# Design review: a minibinder against a Burkholderia histidine phosphatase family protein

Target sequence: LRSLGGARASRVWSSPLARCADVARALAGGVRAPLEIDPRLREIDFGAWEMQSWDAIGRDALDRWSADLMHAREHGGESAAQFVARVRPAFATLAVAARTSWVLTHAGVIRALASHALDAPLDAMLARPIAMGGIVWLRCDEGGDSDCARGWRIAHWDE

Starting binder sequence: MSPLARRIRDKMQRLLDEEGDEDERPLLIANAAPPAIRQPDDDDEESTEDKSAFGRVARWLRRR

Here is the predicted structure of the unmutated complex.
Amino acid sequence: LRSLGGARASRVWSSPLARCADVARALAGGVRAPLEIDPRLREIDFGAWEMQSWDAIGRDALDRWSADLMHAREHGGESAAQFVARVRPAFATLAVAARTSWVLTHAGVIRALASHALDAPLDAMLARPIAMGGIVWLRCDEGGDSDCARGWRIAHWDE
Amino acid sequence: MSPLARRIRDKMQRLLDEEGDEDERPLLIANAAPPAIRQPDDDDEESTEDKSAFGRVARWLRRR
């Protein structure tokens, strides 16, 4: 291993939710990088559906929700549209880092970030598994002068 | 450092070592939260998938 510890990460970014921030704090300390907590990186709020089984939510509610995926709020939390709207500006902040940004967050946020970066619909990202502890690497190659203008690409995705 | 944090660090460092380029703007994003919630019926599913409400809905949508 080359001595690439803290020098490899310009900054560690994290969701404010304790289950994520605790991991991010340990990571940032270990690699000697500054830590930034960004509330926009918190997982989508599913309201009353949090911690519920499929049976408890009920087929009718799930069917209604899925019929209007982007805007439905059957659970009382965030619609997918509201969620994406707060994640997109966070992507802009993360993308301007002069060096590698290490982002610790949640599966839903990863999907929203990838959807935005690839200019692909969120539905396409929902079908793709994300492993716990898995890494998604989004990359903007300078191979063409307009690669960043055409969007980013997925260099790695742990399923 | 916690085991999860160490695993994430090691993966990110390995990826940068294998595919990194000084002129790139890589954005490395980890699914860093342990499963948010233990459900009463977790053992019945025998799965490592995300058991959060979002994970359950994402799995349901994937089957469509």

All structures and binding effects described here were computed, not measured.

## E19H/T48L

With the starting design as the baseline, E19H/T48L raised predicted affinity. In the binder's first helix, His19 lay against target Trp137 as glutamate had, and its ring may have suited that aromatic neighbor better. Binder Leu48, in a loop, made no steady contact. The contacts did not single out either swap, and both were carried forward.

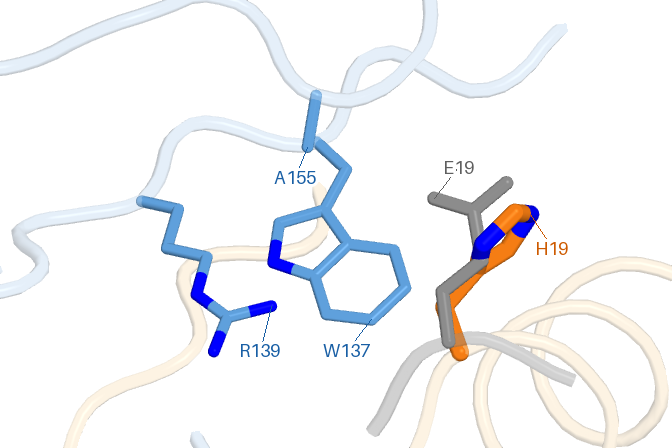
E19H beside target Trp137 and Arg139, with the old side chain gray, the new one orange and target residues blue. Dashes in these pictures mark polar contacts in a single prediction; the text counts only contacts that most of the models share.

## K11R/M12F

K11R/M12F rendered the binder less potent in prediction than the best design so far. In the first helix, Phe12 covered target Trp102 and Ile135 as methionine had. Binder Arg11 kept the salt bridge to target Asp158 but lost lysine's hydrogen bond to the Gly133 backbone. Neither swap could be blamed on its own.

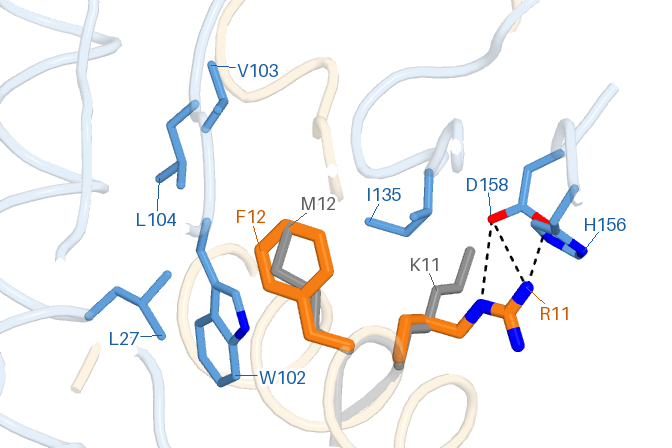
M12F and K11R with target Trp102, Ile135 and Asp158.

## L15A/D21E/L28F

The binder received L15A/D21E/L28F, and modelled binding declined. Shortening first-helix Leu15 removed its packing against target Ile135, Trp137 and His156, a plausible cost in buried nonpolar surface. On the binder's strand, Phe28 kept its backbone bonds but exchanged contact with target Trp102 for Thr100. Binder loop position 21 remained unengaged.

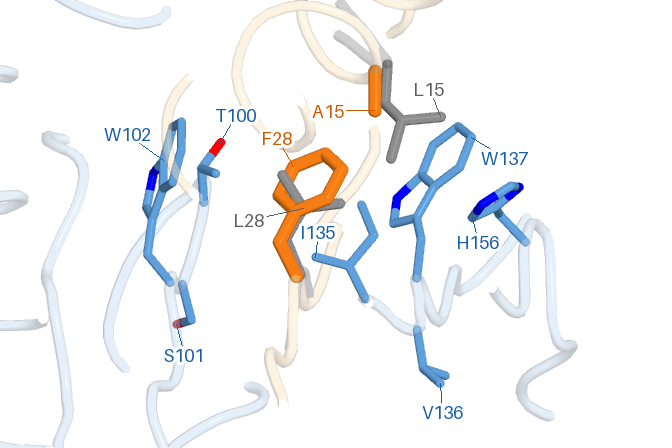
L28F and L15A with target Trp102, Ile135, Trp137 and His156.

## H19Y/N31H/R63D/R64N

Against the best design so far, H19Y/N31H/R63D/R64N kept predicted affinity near baseline and was not retained. Binder Tyr19 stayed on target Trp137, while strand residue His31 lost a hydrogen bond to target Ala131. At the binder's previously unengaged tip, Asp63 formed a salt bridge with target Arg111, and Asn64 hydrogen-bonded to target Glu43 and Gly108. Gains and losses may have cancelled.

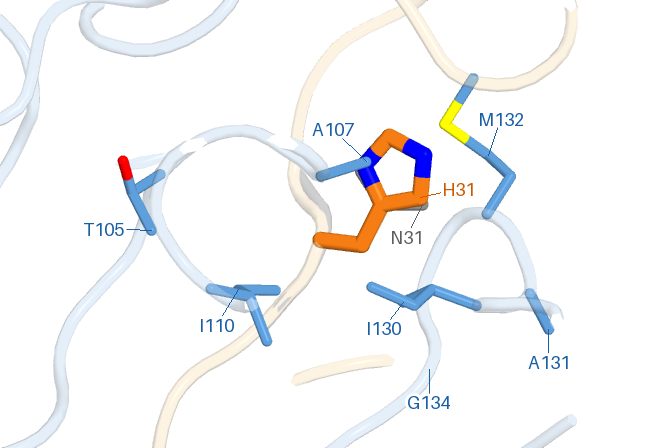
N31H among target Ala107, Ile130, Ala131 and Met132.

## I29S/V57M

I29S/V57M left the design a weaker predicted binder. From the strand, Ile29 had reached target Val103, Ile110, Leu113 and Leu138. Serine lost the last two, and its extra hydrogen bond to the target's Val136 backbone probably could not repay that hydrophobic packing. In the binder's second helix, Met57 kept valine's contact with target Trp65.

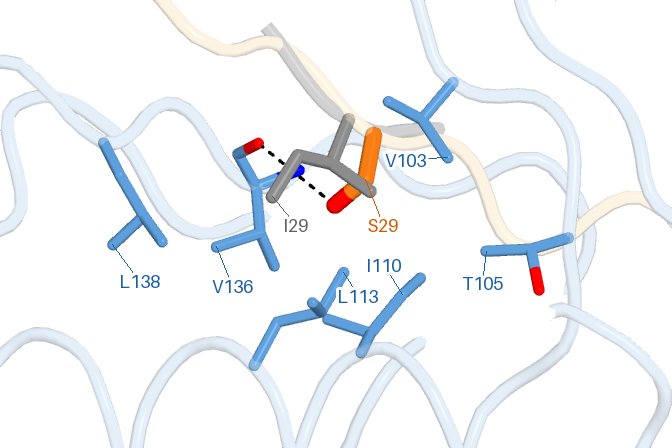
I29S with target Val103, Ile110, Leu113 and Leu138.

## L27Y/A30V/L48T/R63G

The next mutant carried L27Y/A30V/L48T/R63G, and computed binding declined sharply. On the binder's strand, Tyr27 added contacts with target Ser101 and Val103, and Val30 with target Leu104 and Gly133. Binder Thr48 had no steady partner, while Gly63 bonded to the target's Ile130 backbone. The first helix lost contacts near its start, so extra bulk on the strand may have disturbed the fit.

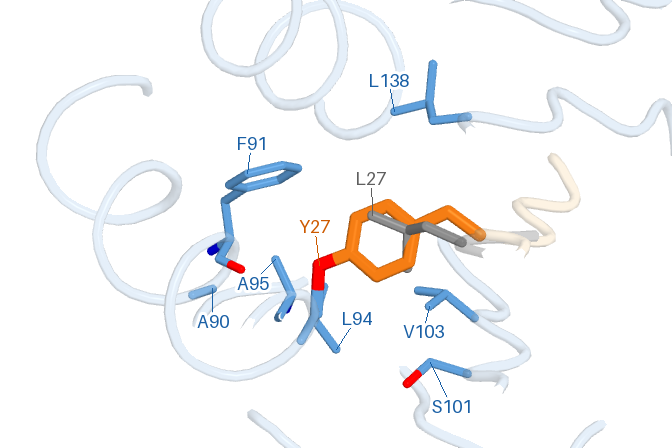
L27Y with target Phe91, Leu94, Val103 and Leu138.

## R9F/L28M/W60L

R9F/L28M/W60L held expected affinity about level with the best design so far and was set aside. First-helix Phe9 kept arginine's contacts with target Leu27, Val31 and Trp102 and added Gly30. Strand residue Met28 reproduced leucine's packing on target Trp102 and Trp137, suggesting that either flexible nonpolar side chain fitted. Second-helix Leu60 only grazed the target.

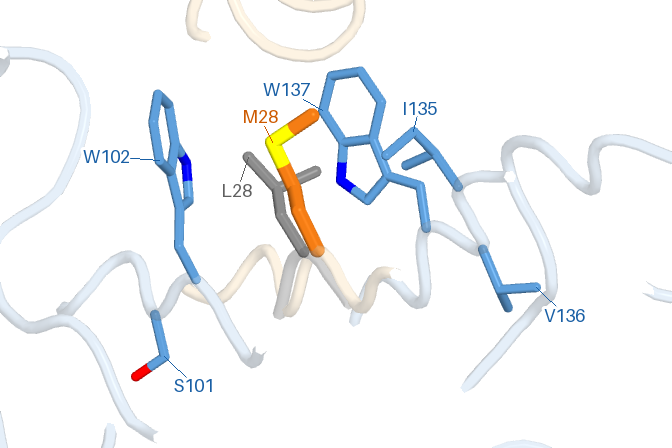
L28M beside target Trp102 and Trp137.

## L4H/A30S/P34Y/F54R

L4H/A30S/P34Y/F54R made the binder less potent in the model. First-helix His4 loosened leucine's contact with target Val23, and strand residue Ser30 added a hydrogen bond to the target's Gly134 backbone. Binder Tyr34 kept proline's partners, while Arg54 scarcely reached the target. Added polarity at positions 4 and 30 was a possible cause.

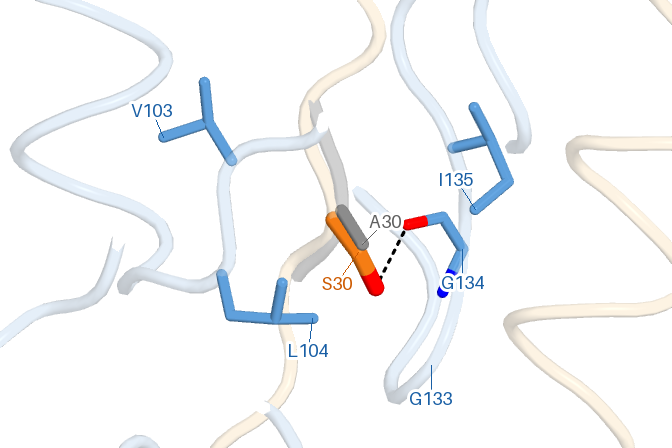
A30S with target Val103, Leu104 and Gly134.

## K11M/R25G/L27K/F54Y

With K11M/R25G/L27K/F54Y, the predicted outcome was a decline in binding. Binder Met11 lost the bonds to target Asp158 and Gly133. On the strand, Gly25 remained peripheral, while Lys27 left target Phe91 and hydrogen-bonded to the Leu94 and Ala97 backbone. A charge probably suited this nonpolar patch poorly. New packing from binder Tyr54 onto target Trp54, Arg59 and Leu62 did not rescue the mutant.

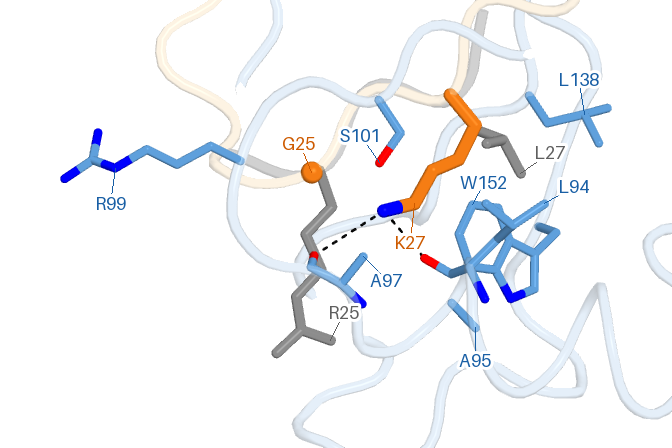
L27K and R25G with target Leu94, Ala97, Arg99 and Trp152.

## A5Q/K11R/P26S/F54A

Relative to the best design so far, A5Q/K11R/P26S/F54A raised predicted affinity. On the binder's strand, Ser26 gained backbone hydrogen bonds with target Arg99 and Ser101, plus a hydrogen bond to Trp137. Serine has the backbone NH that proline lacks, so better strand pairing was a likely contributor.

Binder Arg11 kept the salt bridge to target Asp158 and bonded to His156 instead of Gly133. Binder Gln5 rested on target Val23 rather than Leu27, and binder Ala54 made only glancing contact. All four swaps were carried forward.

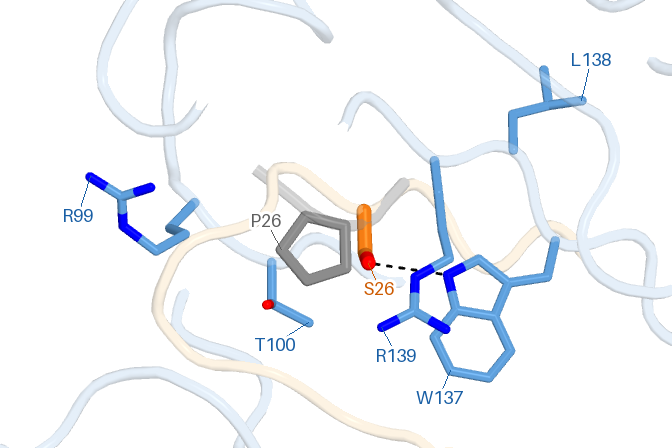
P26S with target Arg99, Thr100 and Trp137.

## M12F/V57L

M12F/V57L rendered the binder neither clearly more nor less potent in prediction, and was not kept. First-helix Phe12 added target Leu27 to its partners, and second-helix Leu57 added target Phe46. Binder Leu15, Leu28 and Ile29 each lost some packing, which may have offset those gains.

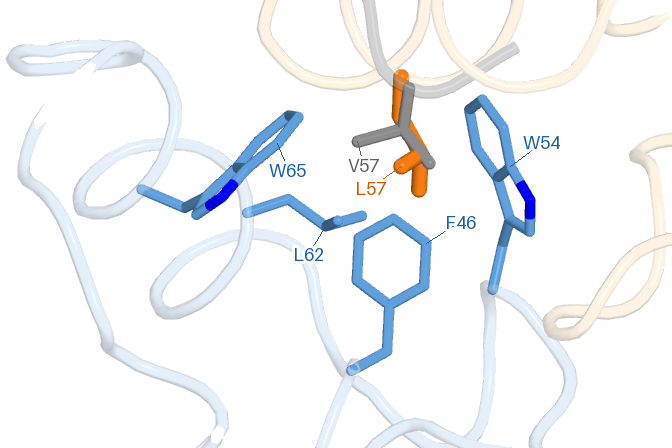
V57L among target Phe46, Trp54 and Trp65.

## S26P/L48T

S26P/L48T restored two starting residues, and modelled binding fell steeply. Binder Pro26 kept a backbone bond to target Ser101 but lost the hydrogen bonds to Arg99 and Trp137, consistent with poorer strand pairing. Loop residue Thr48 also gave up the contact that leucine had by then made with target Trp54, so proline's share was uncertain.

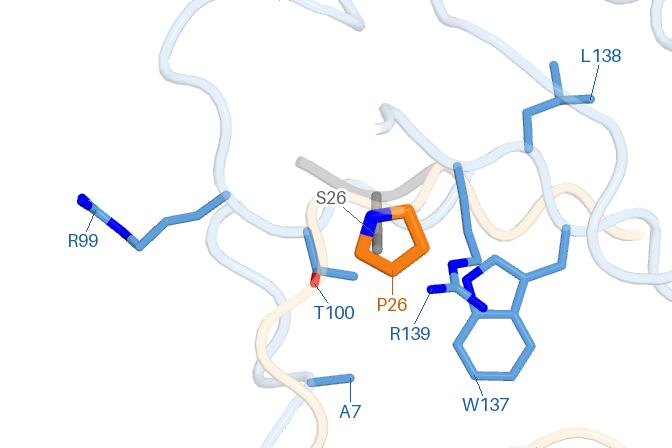
S26P with target Arg99, Thr100 and Trp137.

## R11Q/S47Q/L48V

R11Q/S47Q/L48V kept computed affinity near that of the best design so far and was not adopted. Binder Gln11 still lay on target Ile135 but lost the bonds to His156 and Asp158, suggesting that the salt bridge was dispensable here. In the binder's loop, Val48 lost touch with target Trp54, and position 47 stayed unengaged.

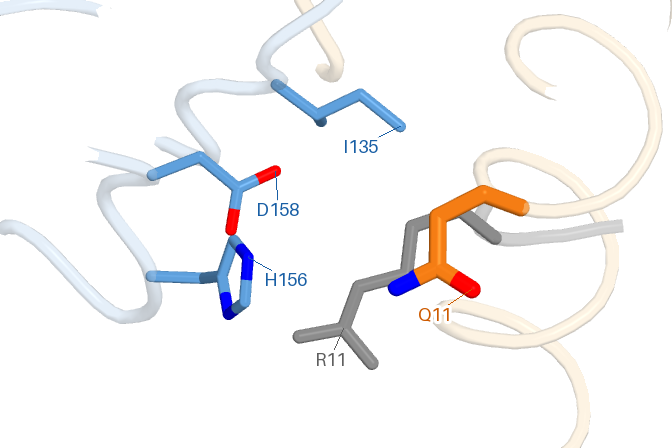
R11Q with target Ile135, His156 and Asp158.

## M1L/L15N/L27I/A53S

M1L/L15N/L27I/A53S reduced the binder's predicted potency. First-helix Asn15 retained target Trp137 but lost Ile135 and His156. As with alanine, removing leucine's nonpolar bulk may have been costly. On the strand, Ile27 kept leucine's partners. Binder Leu1 shifted from target Ala26 to Asp22 and Val23, and second-helix Ser53 only brushed target Asp63 and Ser66, where alanine had packed.

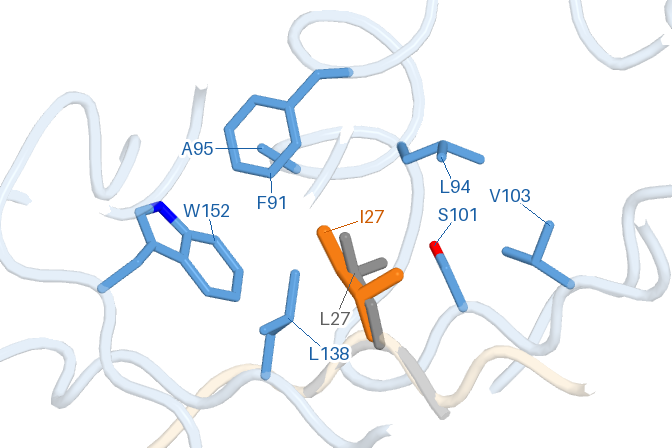
L27I with target Phe91, Leu94 and Trp152.

## A54I/A58L

A54I/A58L was introduced into the second helix, with essentially no change in predicted binding. Binder Ile54 lay against target Trp54 and Trp65, while binder Leu58 exchanged target Trp54 for Leu69 and Leu126. Nearby, binder Trp60 lost contacts, so packing seemed to have been redistributed. Neither swap was kept.

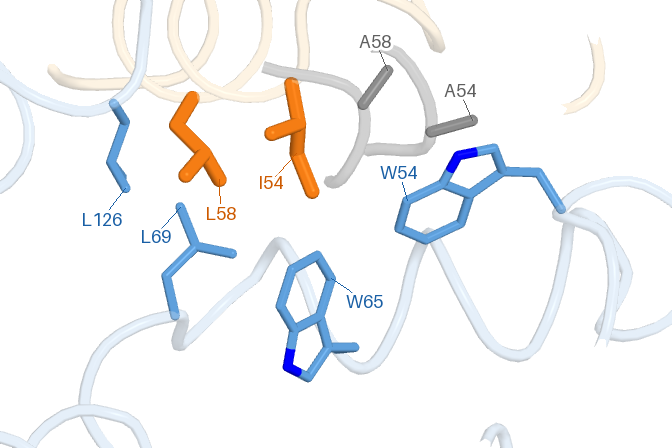
A54I and A58L, with the old binder laid onto the new pose, beside target Trp54, Trp65, Leu69 and Leu126.

## R11S/E22S/E24Q/A30S

Compared with the best design so far, R11S/E22S/E24Q/A30S lowered expected affinity. Binder Ser11 lost the bonds to target His156 and Asp158, and loop residue Ser22 left target Gly6. On the strand, Gln24 replaced salt bridges to target Arg139 and Arg153 with a hydrogen bond to Arg139, and Ser30 again bonded to target Gly134. Since losing the position 11 bonds had been tolerated, the strand swaps seemed likelier causes.

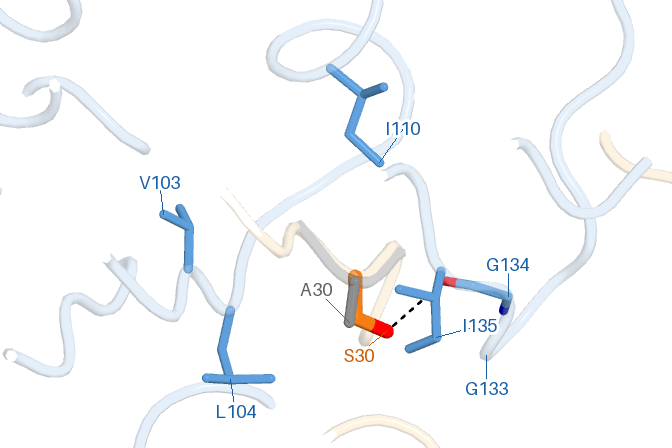
A30S with target Val103, Ile110 and Gly134.

## M12F/L48T/A53M

M12F/L48T/A53M rendered the binder more potent in prediction. Second-helix Met53 lay among target Phe46, Trp49, Glu50 and Trp54, whereas alanine had touched Asp63 and Ser66. Loop residue Thr48 left target Trp54 and paired with the Met132 backbone, while first-helix Phe12 again added target Leu27.

All three swaps were carried forward. M12F and L48T had appeared only in mutants that brought no gain, which pointed to flexible methionine fitting the aromatic patch, or to the combination repositioning this part of the binder.

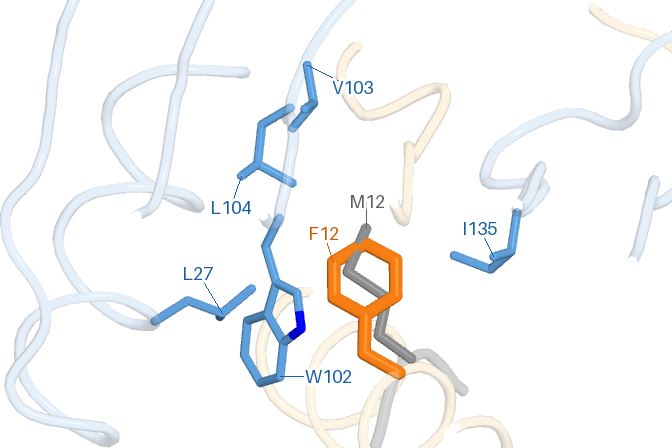
M12F with target Leu27, Trp102 and Ile135.

## Q5A/E22P/L61R

The binder received Q5A/E22P/L61R, and computed binding was about unchanged. First-helix Ala5 and loop residue Pro22 lost hydrogen bonds to target Asp22 and Arg99, respectively. Second-helix Arg61 traded packing on target Trp65 and Leu69 for a salt bridge to Asp123, perhaps compensating. The mutant was not retained.

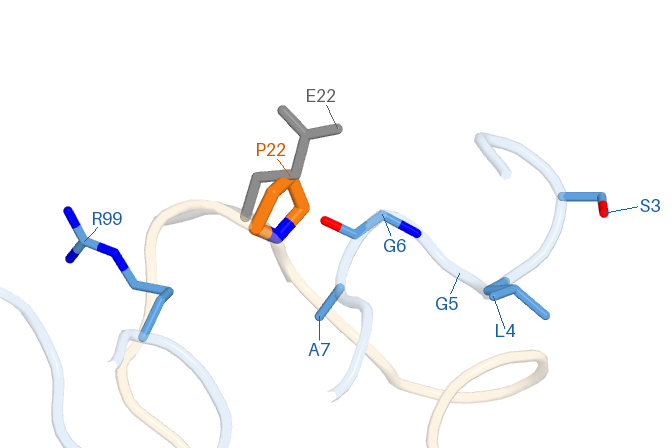
E22P beside target Gly6, Ala7 and Arg99.

## The final design and what the predictions favored

The best design overall was A5Q/K11R/M12F/E19H/P26S/A53M/F54A, with position 48 back at threonine. Its predicted binding was far better than the start's, and its interface was modelled with confidence.

Final sequence: MSPLQRRIRDRFQRLLDEHGDEDERSLLIANAAPPAIRQPDDDDEESTEDKSMAGRVARWLRRR

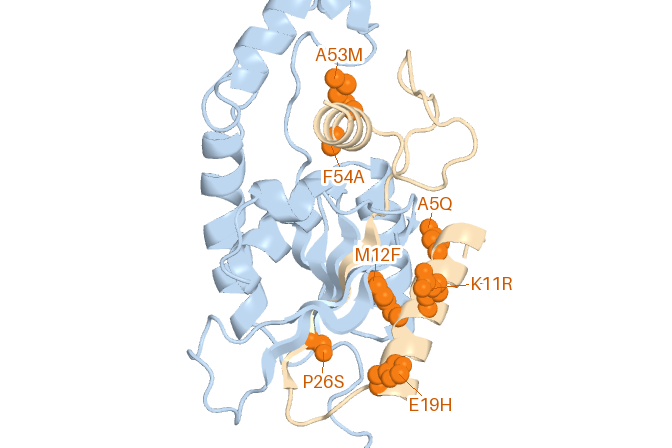
The final complex, with the target pale blue, the binder pale orange and side chains that differ from the start as orange spheres.

The predictions favored a binder strand, residues 24 to 31, paired with target backbone on both sides. Along it, they favored acidic Glu24 near target Arg139 and Arg153, serine over proline at 26, leucine at 27, leucine or methionine at 28, hydrophobic isoleucine at 29 and small alanine at 30.

In the binder's first helix, they favored nonpolar bulk at 12, 15 and 16 over target Trp102, Ile135 and Trp137, while charge at 11 appeared optional. The second helix tolerated more variation, and the best model covered the target's aromatic patch with binder Met53, Val57 and Trp60.

Because swaps always came in groups, these preferences remained inferences. The predictions argued against small or polar residues at binder positions 15 and 29, tyrosine or lysine at 27, and enlarging Ala30, even where the replacement offered an extra hydrogen bond or contact.